# A minibinder on the strands of a cacao B3 domain

The binder covered a patch of strands, with flanking loops and helices, on the TF-B3 domain-containing protein of Theobroma cacao. This surface mixed acidic and basic side chains with exposed isoleucines, and the 74-residue minibinder met it mainly with helices 2 and 4. The structures and binding effects described here, however plausible, were computed and not measured.

Target: MREVFVKKVSTVKDKEKGLRISSKEGNLDLLPKGNCELRVQSESGELDLELIQADGDSCIIRGKGWRDFIRHYDLGATVTLYLDDNGSYKLQAGI

Starting binder: SLDELLNKFVPPAQKELFLEAQKKAKEKPKYKELIDRLKEILYKMANASEEEREELMKEFDKVFVKLAELDYDD

Folding the sequences together gives this model.
């Protein structure tokens, strides 16, 4: 299982507008290159995240699936996305 | 119609952000500028060949990055 990204959710904006991920927070080559829905497994069940490309080889994880997942965690939670050996994504959060 | 074009050419992830930004375009000139450009590209794709659409989609995605950045910074 490989880490795709690790980032702390620090602001209300991160929860409501989405979490921007740059190469400093992860290996973005492990994500699809285009704008798409990213299917993930989580403690909240199976979710679809919106993956939106942004400037500087960054992306934003957003949308209803993101909000449904992250509302269960307080600001300061660290979010980790994993890619398993089967090519499935797993999303986790915790302090 | 615009909704038909969005459904035909635009992935669901982009469509949701587009619609959110379109609401903001009513009062925010920077949003209106980008939304108007995106609409222009969509209408061109409706009348384009498959080869022309590939190039128009590349341009659409470039403009969409600017919209995503504007919305994120707002």
């Amino acid at each position: 299982m490989r880490e795709v990204f690790v980032k702390k959710v620090s602001t209300v904006k991160d929860k409501e507008k989405g979490l921007r991920i740059s190469s400093k927070e992860g290996n973005l080559d492990l994500l699809p290159k285009g704008n798409c829905e990213l299917r993930v497994q989580s403690e909240s069940g199976e979710l679809d995240l919106e993956l939106i490309q942004a400037d500087g080889d960054s992306c934003i994880i957003r949308g209803k699936g993101w909000r449904d997942f992250i509302r269960h965690y307080d600001l300061g939670a660290t979010v980790t996305l994993y890619l398993d050996d089967n090519g499935s994504y797993k999303l986790q959060a915790g302090i | 119609s615009l909704d038909e074009l969005l459904n035909k050419f635009v992935p669901p992830a982009q469509k949701e952000l587009f619609l959110e930004a379109q609401k903001k375009a009513k009062e925010k000139p920077k949003y209106k500028e980008l939304i108007d450009r995106l609409k222009e590209i969509l209408y061109k794709m409706a009348n384009a060949s498959e080869e022309e659409r590939e190039e128009l989609m590349k341009e659409f995605d470039k403009v969409f990055v600017k919209l995503a950045e504007l919305d994120y910074d707002d």

## Helix 2, the loop before it and the R20 site

Introducing P12R, E16R and E20Y into the binder sharply decreased its predicted affinity. Binder E20 had formed a salt bridge with target R62, while E16 lay against target E50 and P12 grazed target E37. The candidate had no reliable pose. Adding positive charge near R62 may have hurt, but no mutation could be singled out.

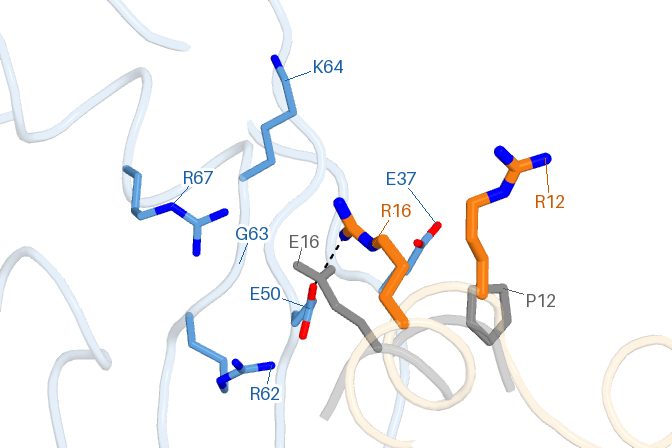
Binder E16R and P12R near target E37, E50, R62 and R67, with old side chains gray, new ones orange and target residues blue. The close-ups each come from a single predicted structure, whose polar contacts are dashed; only those that persist from model to model count as bonds in the text.

Per the model, E69Q probably impaired recognition of the target. Binder E69, on helix 4, had made a salt bridge with target R20 and a hydrogen bond to the backbone of target D55. Glutamine kept the length without the charge, and no convincing pose emerged, suggesting that the charge mattered despite the acidic neighbor.

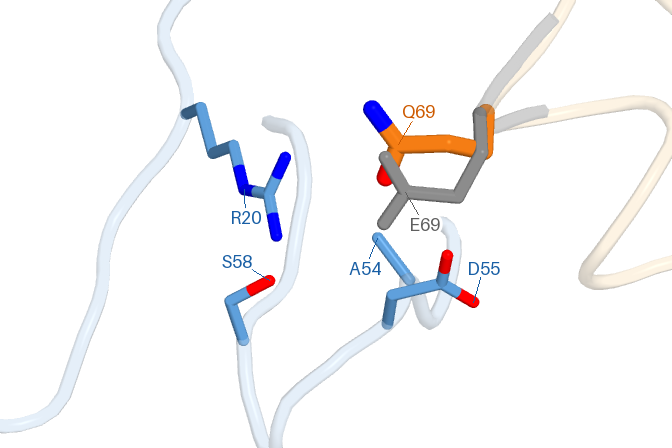
Binder E69Q beside target R20, A54 and D55.

The predicted outcome of E69T for engagement of the target was a large loss. Again the binder could not be placed with certainty. Threonine gave up both charge and reach toward target R20, which might explain the heavier cost.

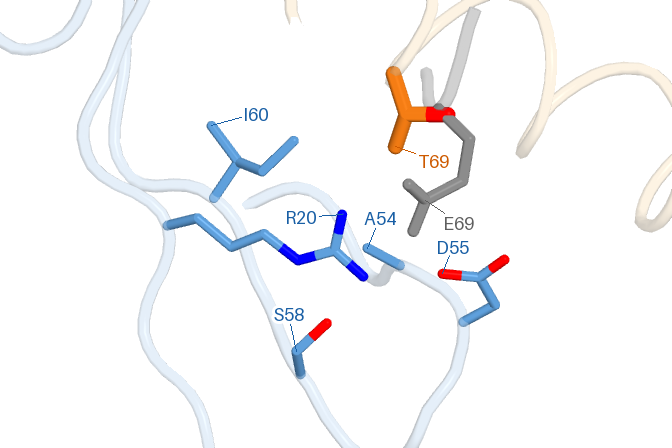
Binder E69T with target R20, D55 and I60.

The P11M variant's modelled binding fell far below that of the running best, still the starting design. Binder P11 had only brushed target N35, too little to explain why the pose became unreliable. Perhaps proline's rigidity shaped the loop leading into helix 2.

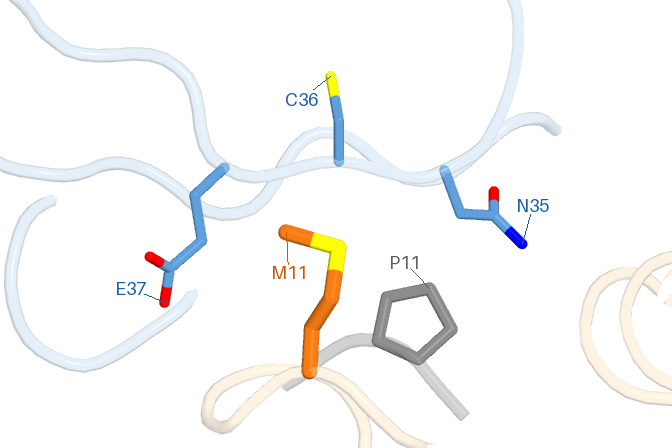
Binder P11M near target N35, C36 and E37.

## Around target E50 and I52

F64Y was expected to strengthen the complex. Binder F64 had rested on target I52; tyrosine kept that contact and also packed against and hydrogen-bonded to target E50. The hydroxyl seemed well suited to a hydrophobic spot bordered by a carboxylate. Binder A68 also settled onto I52, although binder E20 lost its salt bridge. This became the running best.

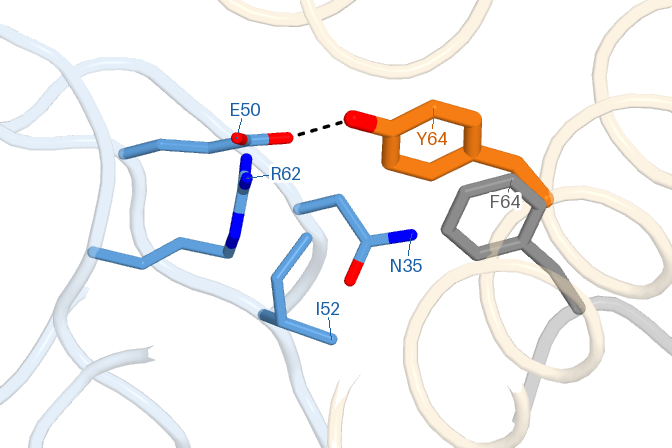
Binder F64Y with target E50 and I52.

Introducing Q14S left predicted affinity about unchanged. Binder Q14 had skimmed target N35 and E50, and serine made a hydrogen bond to E50. The bond brought no evident benefit, and the mutation was set aside.

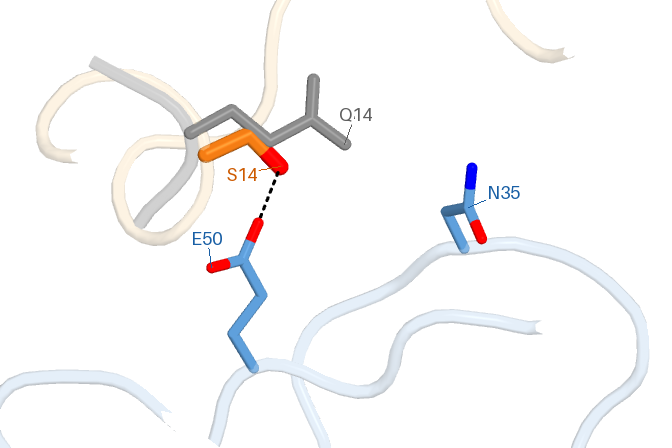
Binder Q14S beside target N35 and E50.

Per the model, A13V probably enhanced recognition. Binder A13 had packed on target E37 and E50, with a backbone hydrogen bond to E37. Valine lost that bond but kept the packing, plausibly covering more of the glutamates' nonpolar stems. Elsewhere, binder E16 gained a hydrogen bond to the backbone of target K64, while binder E69 lost its bond to target D55. V13 joined Y64 in the running best.

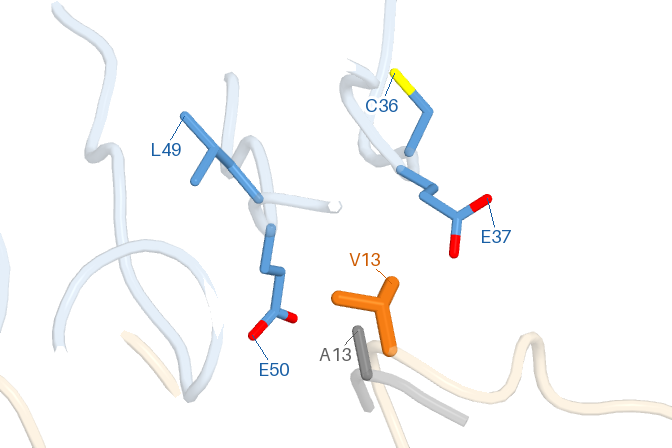
Binder A13V against target E37 and E50.

## Helix 4 and the tail, from target N35 to K17

For D61G, E69D and D74Y together, the computed outcome was a large loss, with no dependable pose. Binder D61 and D74 had only grazed target N35 and K17, respectively. Aspartate at 69 might have been too short for the salt bridge to target R20, but glycine could also have loosened helix 4.

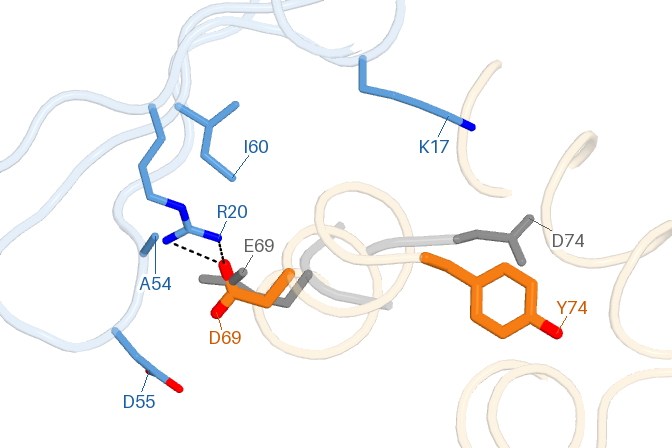
Binder E69D and D74Y with target K17, R20 and D55.

The V65S variant's predicted binding paralleled the running best. Binder V65 had lightly touched target N35, I52 and A54, whereas serine hydrogen-bonded to N35 and the backbone of target Q53. Those bonds may merely have repaid the cost of taking polar groups out of water. The mutation was not kept here.

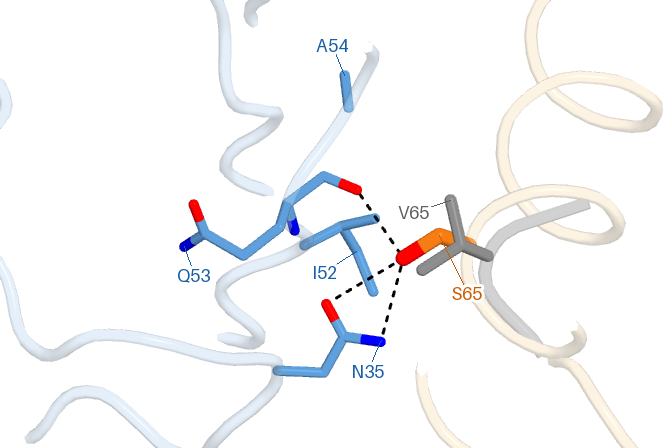
Binder V65S among target N35, I52, Q53 and A54.

D71Y was expected to weaken the complex. Binder D71 had held target K17 through a backbone hydrogen bond and a salt bridge. Tyrosine preserved the backbone bond but replaced the charge pairing with packing, apparently a poor trade in this background.

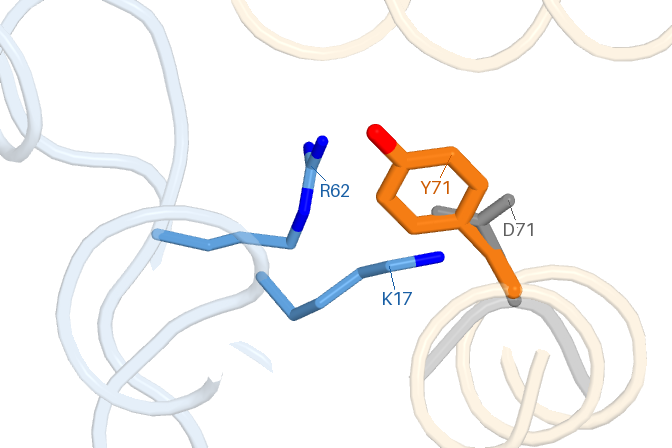
Binder D71Y near target K17 and R62.

Introducing Q14T, D71Y and D74W greatly decreased predicted affinity and left the pose uncertain. Two acids near target K17 became bulky aromatics, while threonine replaced a glutamine that had skimmed target N35 and E50. The loss exceeded that from D71Y alone, so the other mutations probably contributed.

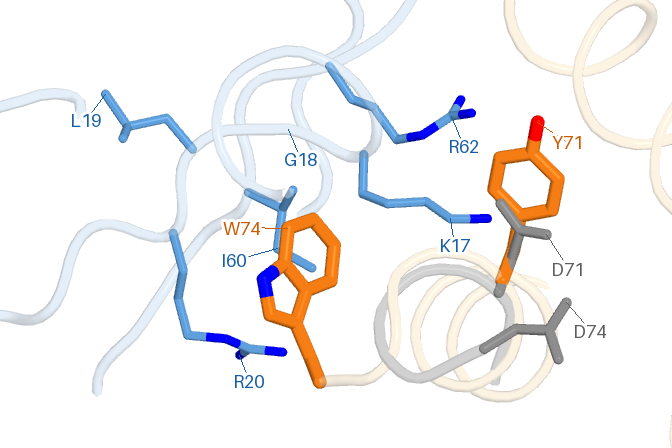
Binder D74W and D71Y near target K17, G18 and R20, with the variant laid onto the earlier design's pose.

Per the model, L17F, E69F and Y72R together probably impaired recognition severely. The binder shifted. Its F17 packed on target R62, and F69 spread across target R20, I52, I60 and their neighbors without the old salt bridge. Binder Y72 had lain on target K13, K17, G18, R20 and I60; arginine left R20 and paired with target D14. Binder E16 and D71 also lost salt bridges. The new contacts evidently did not compensate, though the blame could not be divided.

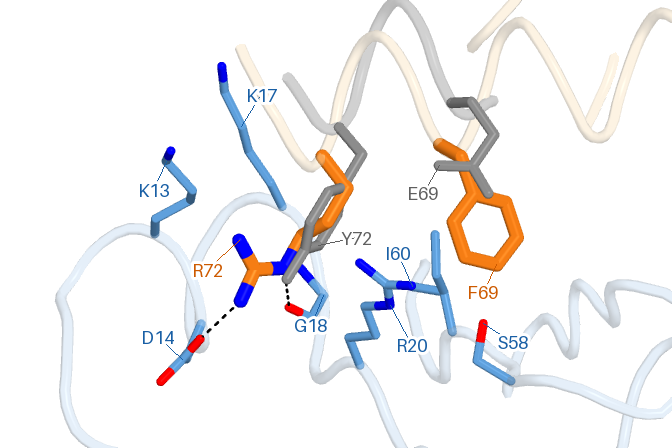
Binder Y72R and E69F with target K13, D14, R20 and I60.

The predicted outcome of F60Y, V65S and D71Y was an improvement. Binder residue 60 made no persistent target contact before or after. S65 again bonded to target N35 and the Q53 backbone, Y71 packed on target K17, and binder E16 gained a salt bridge to target R62. Alone, V65S had been neutral and D71Y unfavorable, so the gain presumably came from F60Y or from the combination; the contacts did not settle which. All three were carried forward.

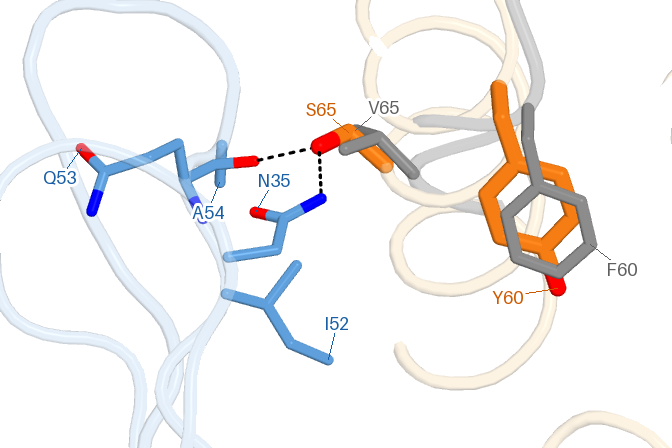
Binder V65S and F60Y with target N35, Q53 and A54.

## Outlying positions and the edge near target N35

The K39I variant's modelled binding roughly matched the running best. Neither side chain, on binder helix 3, made lasting contact with the target, and lysine was retained.

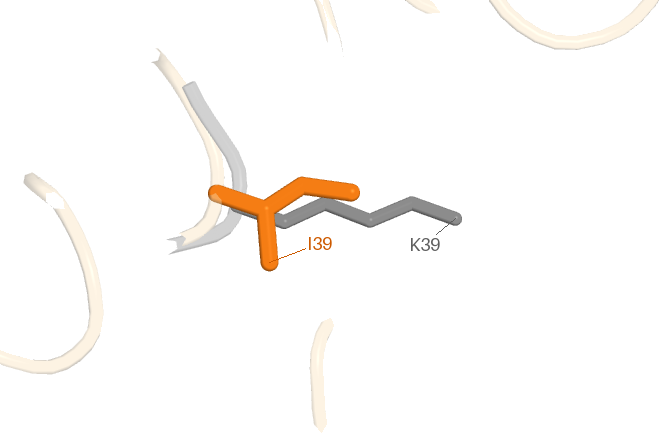
Binder K39I, with no target residue close enough to draw.

K8Q, Q14S and M57K together were expected to strengthen the complex. Binder residue 8 stayed off the interface, K57 newly brushed target N35, and S14 hydrogen-bonded to target E50 where glutamine had only grazed it. Binder D61 also gained packing on N35. Since Q14S had been neutral earlier, its bond could not simply be credited. This candidate became the running best.

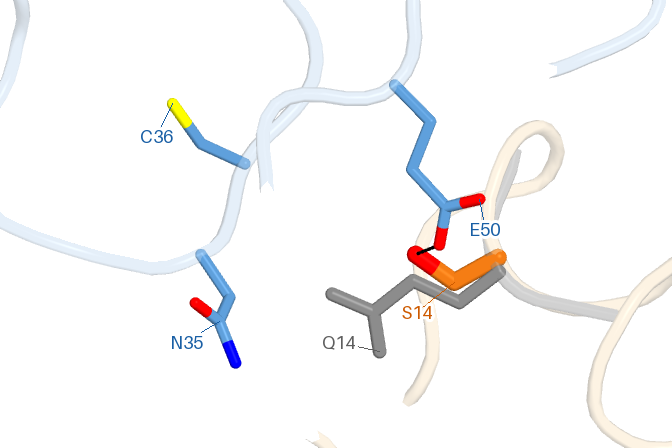
Binder Q14S near target N35, C36 and E50.

Introducing S14H, D61N and Y64F markedly decreased predicted affinity. Binder H14 kept a hydrogen bond to target E50 and added contacts with target N35 and C36, while N61 preserved aspartate's contacts. F64 stayed on target I52 but lost E50, and binder E16 lost its bridge to target R62. Reversing the favorable F64Y was a likely contributor, though it was not isolated here.

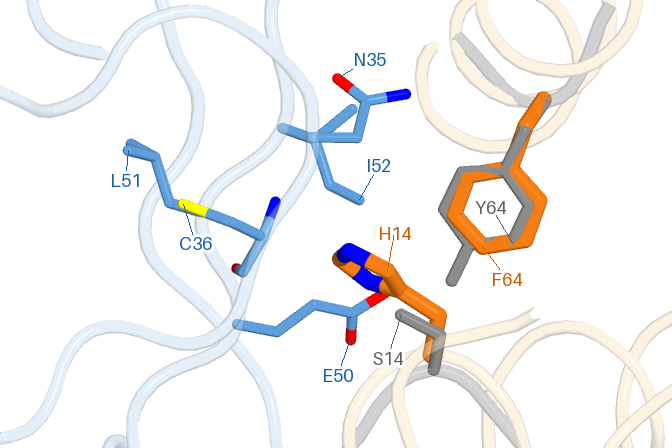
Binder S14H and Y64F with target N35, C36, E50 and I52.

Per the model, S14K probably impaired recognition badly. Binder K14 packed on target N35, giving up serine's hydrogen bond without pairing with target E50. That hardly explained so large a drop, since glutamine had done about as well as serine without the bond. Positive charge may have been poorly tolerated here.

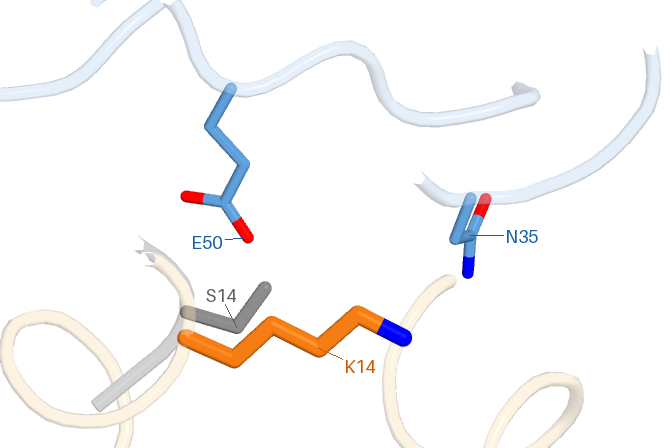
Binder S14K beside target N35 and E50.

## What the target wants from a binder

The best design carried K8Q, A13V, Q14S, M57K, F60Y, F64Y, V65S and D71Y. It was predicted to bind far better than the start, with a confidently modelled interface.

Final binder: SLDELLNQFVPPVSKELFLEAQKKAKEKPKYKELIDRLKEILYKMANASEEEREELKKEYDKVYSKLAELYYDD

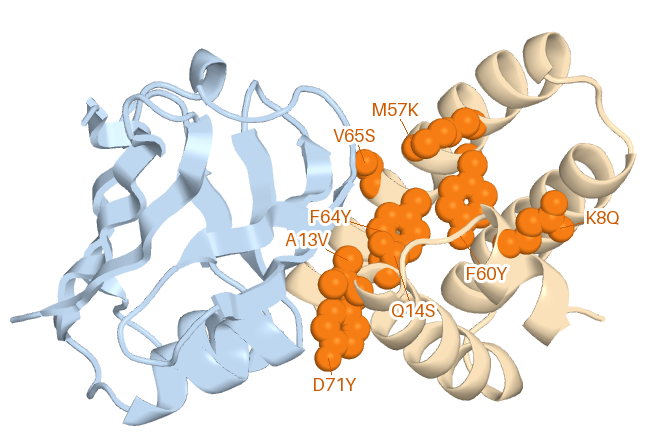
The final complex, with the target pale blue, the binder pale orange and side chains that differ from the start as orange spheres.

The predictions favored tyrosine at binder position 64, spanning target I52 and E50, and valine at 13, lying over target E37, D48 and E50. They also favored glutamate at 69, with the charge and length to pair with target R20. Binder E16, paired with target R62 and R67, and Y72, resting on target K13, G18, R20 and I60, completed the main interface, though neither was changed alone.

Serines at binder positions 14 and 65 offered small hydrogen-bonding groups for target E50 and for N35 and Q53, respectively. They, like Y71 against target K17, were favored only in combination with other mutations. The predictions argued against replacing binder E69 or P11, putting lysine at 14, or assuming that more contacts would mean tighter binding.